The binder covers a largely helical surface, edged by the first few residues of the chain and by nearby loops, on a D-Ala-D-Ala carboxypeptidase family metallohydrolase from Butyricimonas.

Target sequence: MRLSNNFKLEEFERSNTAGQLGIDNTAPREAIDNLSRLCTLLLQPLRDYYKTKIFINSGYRSPDLNTRIGGTPNSQHLRGQAADIRFTGMDTLPDVLKKYGVSFDQLIIYPTFVHLSYVSVKENRKQIIYK

Starting antibody Fv: VH: QVQLQQSGPELVKPGASVKISCKASGYTFTGYYMSWVKQRPGEGPEWIGRIYPSLGVTSSTGKFKDKATLTADKSSNTAYIHLSSLTSEDSAVYFCARIEQPRGLDYWGQGTTLTVSS VL: DIQMTQSPASLSASVGEAVTITCRLSENVDYRLAWYQQKQGKSPQLLVYRASTLAEGVPSRFSGSGSGTQFSLKINSLQPEDFGTYYCQHYKNGPYTFGGGTKLEIK

In silico complex, binder last:
């Protein structure tokens, strides 16, 4: 199922851990709607800006999967509002988001990937956290 | 309340260029794509392309790639379409329309009539 | 591009009648299909999104249905203000495309 020009639903549902543990990580309709917003209003514009592939390390997490990997009970991955991504040039992402006034909820910087989330234009916090 | 106010009608000669504006109010301009739609008399709407105003990234239908250039000015909350090398085939009403992913094209400008005549 | 075939191209009906307009697509768009009403000389207005959800303020005599490649707009108990042209449009991914339209005239 295609969510935007460069992103398919399957990329966000894919989990090696879920496969190894026999966990169904199929996104429900509400999560698909949220992923569609995340893709169309944030990931796709960023992909077009950087002109490089954005790899999805983790997207939707079912409640079972989230529990088994030690995720928080309120994780945005549970609702399809977030993705852990990597791409060439992602170290510049905090500056790009600030400079251009891009609407996003959270950007969390990890050593090898970033967590990026989207809720809505009104609810997005534009929060940047370094880990 | 969301409003999209377009510039007035244009009468131009073949070979000229024109720039049509769409001023947005009542919402966060940089939070949504803005699209442009062409409609010739007696015909259905034809989607031209879209712009993401914060990053300035665009995509358009291949037919319009060399005809239309989409830009946005974040400081004035205004999107623009620039049409070049005009012919009579470009005579149409041009609409801007906001893209809201769950709702499609949820708010439309009033339209701008372009007449290309010798 | 996703090709869209809208039928009928024109339709004449009396106040109080029900009409159905159909839209067929060359590709599956799931539920990402909208219907618009356009009055002569005006911009299109959103009636239905996600195939079956009425836009705010749209009367309940309008209903959308379908999924995938085939969709319908039904208008029950036509009113004089319902005349105009109706368009379907997909918004799955770019480029978005519109149907050719259905002109509805009230007898």
């Amino acid at each position: 199922m295609r969510l935007s020009n460069n992103f398919k639903l399957e990329e966000f549902e894919r989990s090696n851990t879920a496969g190894q543990l026999g966990i169904d990580n199929t996104a429900p309709r509400e999560a698909i709607d949220n992923l569609s917003r995340l893709c169309t209003l944030l990931l796709q514009p960023l992909r077009d800006y950087y002109k490089t592939k954005i790899f999805i390390n983790s997207g939707y997490r079912s409640p079972d999967l989230n529990t088994r990997i030690g995720g928080t009970p309120n994780s945005q991955h549970l609702r399809g509002q977030a993705a852990d991504i990597r791409f060439t040039g992602m170290d510049t992402l905090p500056d790009v988001l600030k400079k251009y006034g891009v609407s996003f909820d959270q950007l969390i910087i990890y050593p090898t990937f970033v967590h990026l989330s989207y809720v809505s234009v009104k609810e997005n916090r534009k929060q940047i956290i370094y880990k | 309340q969301v409003q999209l106010q377009q510039s007035g009608p244009e009468l131009v000669k073949p070979g000229a260029s024109v720039k049509i504006s769409c001023k947005a109010s009542g919402y966060t301009f940089t939070g949504y794509y803005m699209s442009w739609v062409k409609q010739r008399p007696g015909e259905g709407p034809e989607w031209i392309g879209r712009i993401y105003p914060s990053l300035g990234v665009t995509s358009s239908t291949g037919k319009f790639k060399d005809k239309a250039t989409l830009t946005a000015d974040k400081s004035s909350n205004t999107a623009y379409i620039h049409l070049s090398s005009l012919t009579s085939e470009d005579s149409a009403v041009y609409f801007c329309a906001r893209i809201e992913q769950p709702r499609g094209l949820d708010y439309w400008g009033q339209g701008t009539t372009l007449t290309v005549s010798s | 591009d996703i090709q869209m075939t809208q039928s009928p191209a024109s339709l004449s009906a009396s106040v109080g009648e029900a009409v159905t307009i159909t839209c067929r697509l060359s590709e599956n768009v799931d539920y990402r299909l909208a219907w618009y009403q356009q009055k002569q000389g005006k911009s299109p207005q959103l009636l239905v999104y996600r195939a079956s959800t009425l836009a705010e303020g749209v009367p309940s005599r309008f209903s959308g249905s379908g999924s995938g490649t085939q969709f319908s707009l039904k208008i029950n108990s036509l009113q004089p203000e319902d005349f105009g042209t109706y368009y379907c449009q997909h918004y799955k991914n770019g480029p978005y495309t519109f149907g050719g339209g259905t002109k509805l005239e009230i007898k």

Numbering is sequential along each chain. Binder residues are marked heavy or light, and unmarked residues belong to the target. All structures and effects on binding here are computed predictions, and none is measured.

At the start, heavy CDR2 lies against a mostly hydrophobic patch formed by L41, P45, L46, Y49, Y100 and V102. The light chain meets the target's N-terminus and its charged R29 and D33. Each candidate is made from, and compared with, the incumbent, the best design so far.

## Candidate 1

What does light D30Y do?

Predicted binding stays about the same, so the starting design remains the incumbent. Aspartate and tyrosine both rest against M1 from this CDR1 position, and the larger ring finds no new partner.

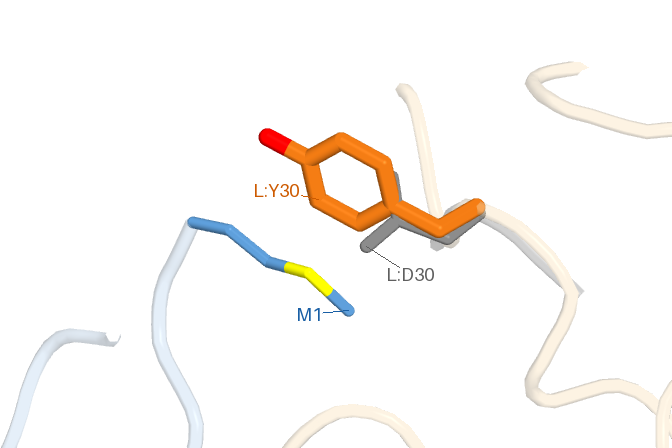
Light D30Y beside target M1, with the old side chain gray, the new one orange and the target blue. Dashes in these pictures mark polar contacts in a single prediction; the description keeps to bonds found in a majority of the models.

## Candidate 2

How does heavy L55W + light Y31F + light R50Q fare?

The set is expected to hurt greatly and is dropped. In the incumbent, heavy L55 nestles in the hydrophobic patch, while D33 takes a hydrogen bond from light Y31 and a salt bridge from light R50. The candidate cannot be placed reliably. Tryptophan may crowd the patch, and the light changes remove the hydroxyl and charge that suit D33, but these effects cannot be separated.

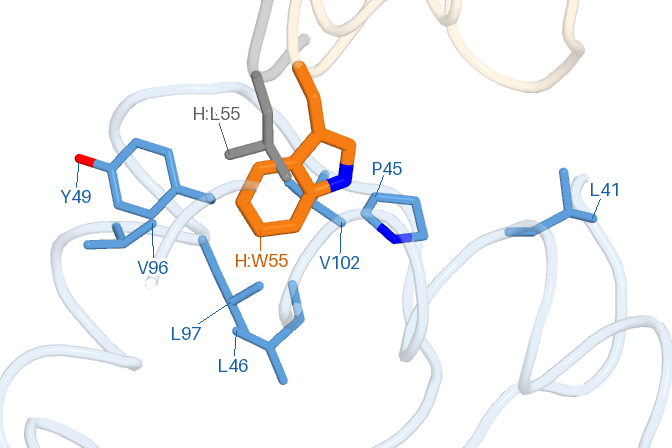
Heavy L55W among target residues including P45, L46, Y49 and V102.

## Candidate 3

What follows from heavy L55I + heavy V57S + heavy Q101D?

Together they are predicted to diminish binding sharply, and the incumbent stands. Isoleucine keeps most of leucine's partners but misses L46. Where valine lies against P45, D48 and Y49, serine only grazes P45 and D48. Aspartate rests on T40 as glutamine does, and heavy S54 loses V102. A looser fit on the patch is the likely cause.

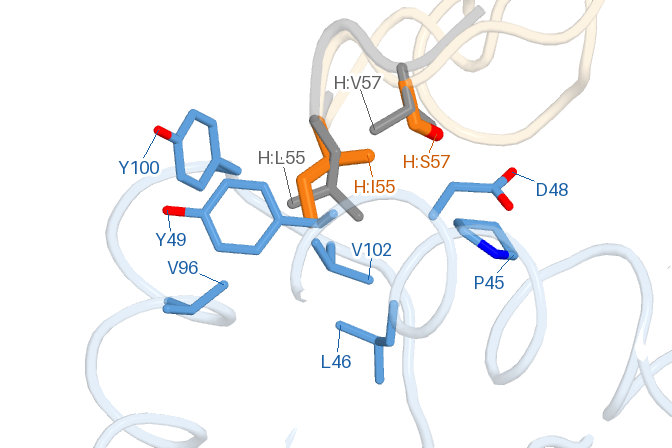
Heavy L55I + heavy V57S near target P45, L46, D48 and Y49.

## Candidate 4

How does heavy G31S, in CDR1, affect the design?

It is expected to hurt badly and is not kept. The glycine just brushes L41, Y118 and V121, and with serine no dependable binding arrangement emerges. There may be little room here, or the loop may need a backbone shape that glycine adopts most easily.

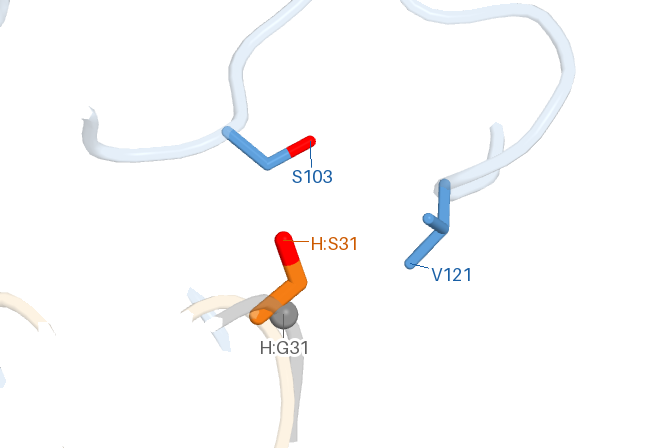
Heavy G31S with target S103 and V121.

## Candidate 5

And heavy G31I, at the same position?

This change is also predicted to diminish binding greatly, so glycine stays. Its glancing contacts again give way to an uncertain placement. Since a small polar side chain and a larger hydrophobic one both fare poorly, space or backbone shape probably matters more than polarity.

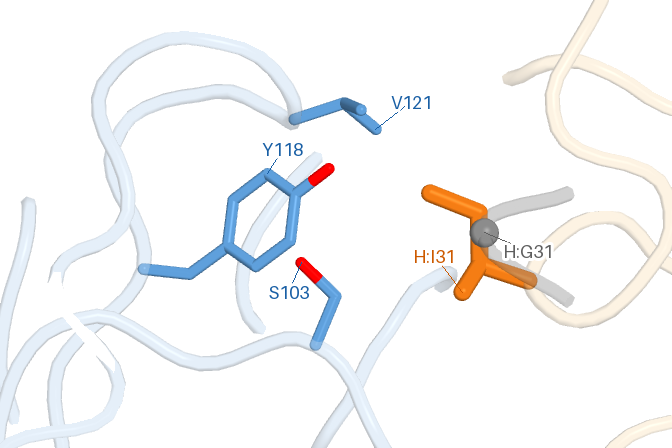
Heavy G31I with target S103, Y118 and V121.

## Candidate 6

What does heavy V57S do on its own?

Alone it is expected to hurt severely, and it is discarded. Valine covers P45, D48 and Y49, whereas the serine version has no well-defined position on the target. A small hydroxyl side chain probably cannot replace valine's nonpolar surface against the proline and tyrosine rings.

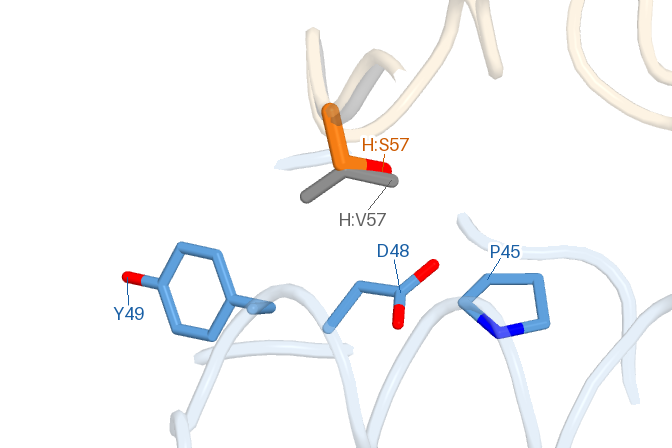
Heavy V57S facing target P45, D48 and Y49.

## Candidate 7

What does heavy Q101D do on its own?

It is predicted to boost binding, and this candidate becomes the incumbent. The CDR3 aspartate keeps glutamine's contact with T40 and adds a hydrogen bond to S36. A short hydrogen-bond acceptor seems to suit this polar stretch of helix. In candidate 3, the accompanying changes apparently mask its benefit.

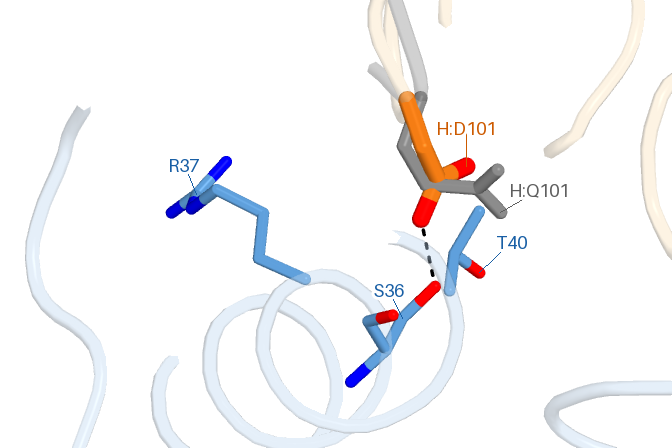
Heavy Q101D alongside target S36, R37 and T40.

## Candidate 8

Where does heavy V57N + heavy R103F + light K92Y lead?

The combination is expected to hurt and is set aside. Asparagine trades valine's packing on P45 for a hydrogen bond to its backbone, still touching D48 and Y49. Neither residue at heavy 103 has a lasting target contact. In light CDR3, lysine only skims R2 and L3, while tyrosine lies against R2 and bonds to its backbone. Heavy D101 gains a hydrogen bond to T40 as heavy Y33 loses its own. The new bonds seem not to repay the losses.

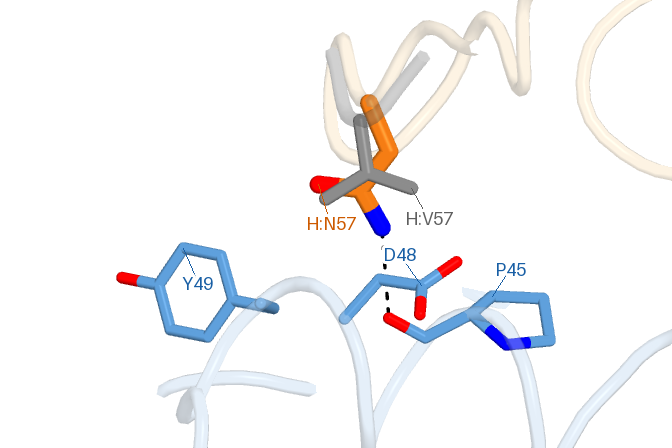
Heavy V57N next to target P45, D48 and Y49.

## Candidate 9

How does heavy V57L compare with the incumbent?

Leucine is predicted to diminish binding, so valine remains. Both reach P45, D48 and Y49, but now heavy L55 loses L46 and light N93 loses R2. The longer side chain may shift the binder, suggesting that size matters here along with hydrophobicity.

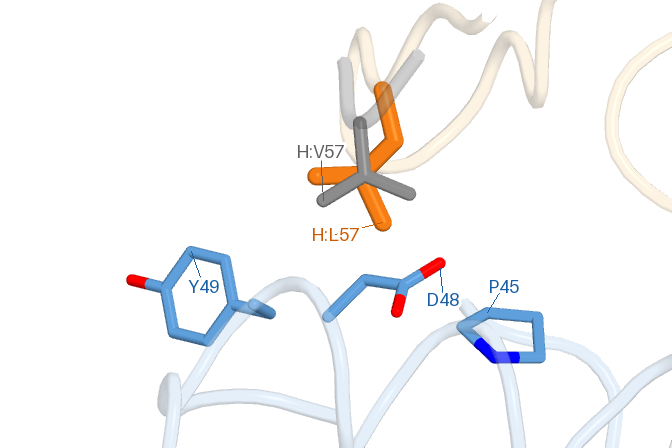
Heavy V57L against target P45, D48 and Y49.

## Candidate 10

What about heavy V57N + light A51E + light K92Y?

These changes are expected to hurt and are not adopted. Asparagine bonds to the P45 backbone but retains only D48 among valine's packing partners. Light 51 has no consistent target contact before or after. Tyrosine again engages R2, and heavy D101 bonds to T40. Lost nonpolar contact at heavy 57 is a plausible cause, though it is not isolated.

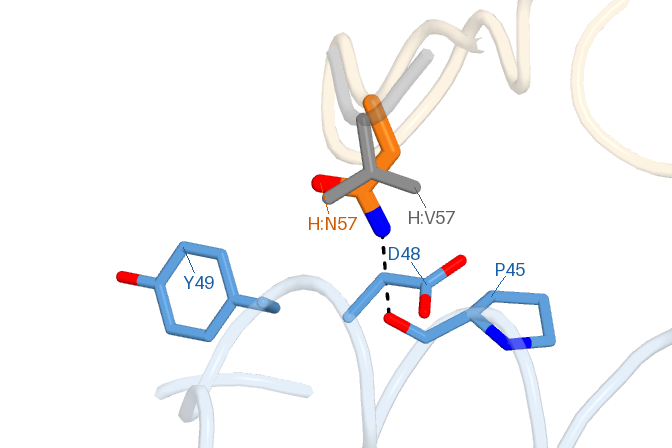
Heavy V57N with target P45, D48 and Y49.

## Candidate 11

What is the effect of heavy T28S + heavy Y52R + light Y31G?

The trio is predicted to diminish binding steeply, leaving the incumbent in place. Serine hardly reaches V121, which threonine covers, and glycine gives up the contact that light Y31 makes with R29 in the incumbent. Arginine preserves heavy Y52's backbone bond to L41 and its packing on L41 and P45, but framework residue heavy K74 loses its bond to the Y100 backbone. Several losses around the rim may add up.

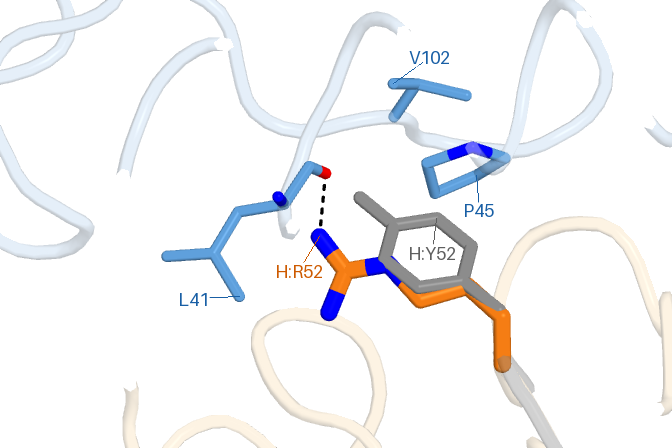
Heavy Y52R near target L41, P45 and V102.

## Candidate 12

How does heavy P102T + heavy R103F + light K92Y turn out?

It is expected to help, and all three changes join heavy Q101D in the new incumbent. Threonine, like proline, only grazes R37, and heavy 103 still has no stable partner. Tyrosine replaces lysine's faint contacts with packing on R2 and a bond to its backbone, while light D30 gains a salt bridge to R29.

These light-chain contacts may explain the gain, but no single change can be credited. Candidate 8 shares two of the changes, so keeping heavy V57, adding heavy P102T, or both could make the difference.

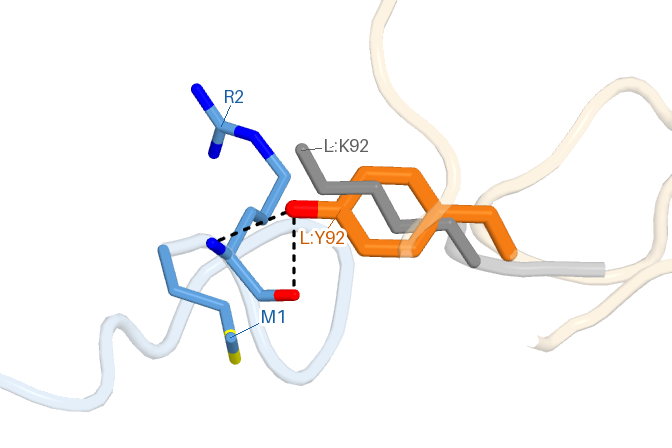
Light K92Y beside target M1 and R2.

## Candidate 13

What happens with heavy S54F + heavy L55W + light R32T?

This set is expected to hurt greatly and goes no further. In the incumbent, heavy S54 touches V102, heavy L55 sits in the patch, and light R32 hydrogen-bonds to S36. The new contacts are too uncertain to read. Adjacent aromatic rings may overfill the patch, and threonine may be too short to reach S36.

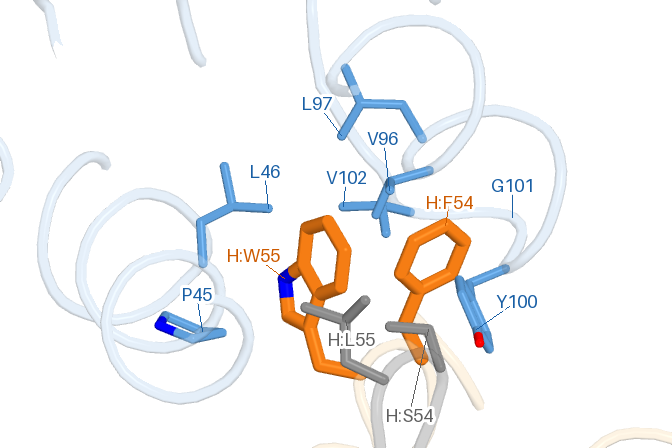
Heavy S54F + heavy L55W, laid onto the earlier design's pose, near target P45, L46, Y100 and V102.

## Candidate 14

What comes of heavy Y33Q, in CDR1?

The change is predicted to diminish binding, and tyrosine is retained. Glutamine keeps the hydrogen bond to the T40 backbone but not the ring's packing on T40 and L41. Heavy Y52 also stops packing against L41. The ring appears to contribute something the bond alone cannot.

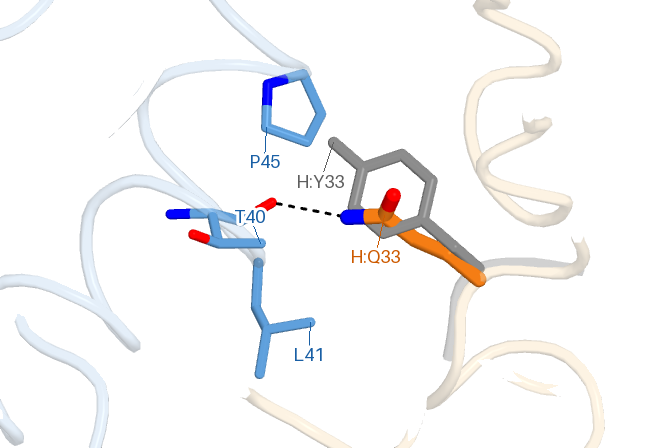
Heavy Y33Q with target T40, L41 and P45.

## Candidate 15

How does the design respond to heavy Y52L + heavy S54F + light Y92E?

They are expected to hurt severely, so the incumbent holds. Both replaced tyrosines combine packing with a backbone bond, heavy Y52 at L41 and light Y92 at R2, while heavy S54 sits against V102. No trustworthy arrangement emerges for the candidate. Losing those rings, adding bulk near V102, or both may be responsible.

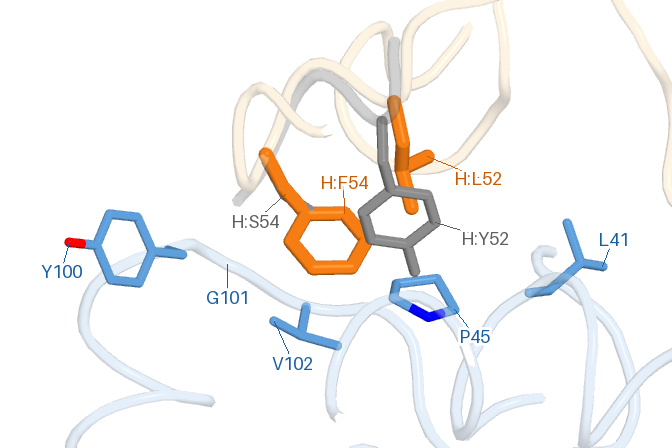
Heavy Y52L + heavy S54F near target L41, P45, Y100 and V102.

## Candidate 16

What does light R32K do?

It leaves predicted binding essentially level, and the incumbent keeps arginine. Lysine, also long and positive, preserves the hydrogen bond to S36. Heavy D101 gains contacts with S36 and T40, and why these bring no benefit is unclear.

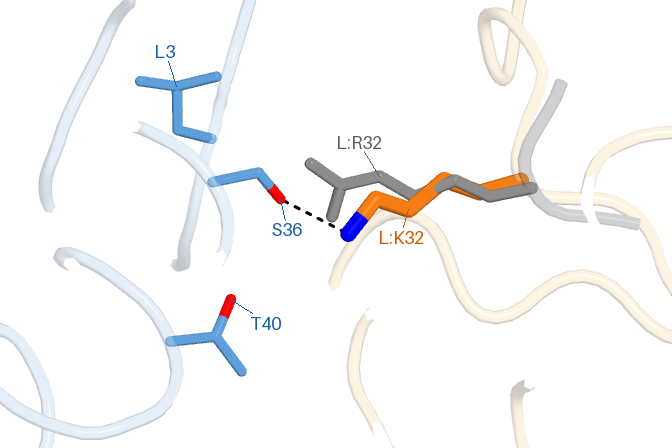
Light R32K with target L3, S36 and T40.

## What this target wants

Candidate 12 is the overall best. Its changes, heavy Q101D + heavy P102T + heavy R103F + light K92Y, are predicted to boost binding greatly over the start, with a confidently modelled interface.

Final sequence: VH: QVQLQQSGPELVKPGASVKISCKASGYTFTGYYMSWVKQRPGEGPEWIGRIYPSLGVTSSTGKFKDKATLTADKSSNTAYIHLSSLTSEDSAVYFCARIEDTFGLDYWGQGTTLTVSS VL: DIQMTQSPASLSASVGEAVTITCRLSENVDYRLAWYQQKQGKSPQLLVYRASTLAEGVPSRFSGSGSGTQFSLKINSLQPEDFGTYYCQHYYNGPYTFGGGTKLEIK

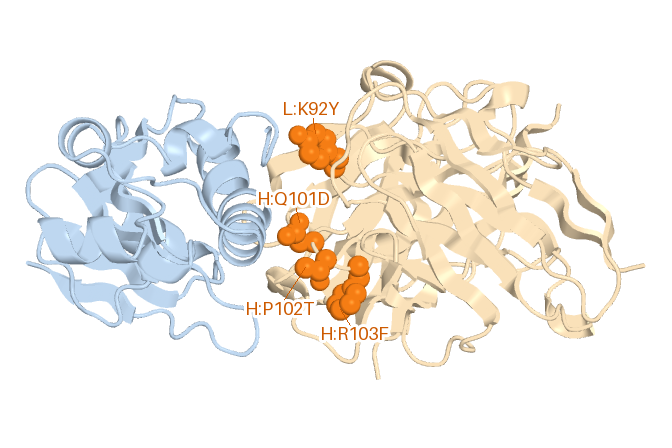
The final complex, with the target pale blue, the binder pale orange and the changed side chains as orange spheres.

The predictions favor closely fitted aliphatic side chains, heavy L55 and heavy V57, on the patch around P45 and Y49. They favor tyrosines that both pack and bond to the target backbone: heavy Y33 at T40 and, on evidence from combined changes, heavy Y52 at L41 and light Y92 at R2. Aspartate suits heavy 101, although its partners vary, and in the final model it rests on R37 and bonds to its backbone. At the polar edge, light D30 pairs with R29, light R50 pairs with D33, and either arginine or lysine at light 32 serves S36.

The predictions argue against replacing heavy G31, making heavy V57 polar or longer, and removing the ring of heavy Y33. Large aromatics at heavy 54 and heavy 55 also look unfavorable, though they appear only alongside other changes.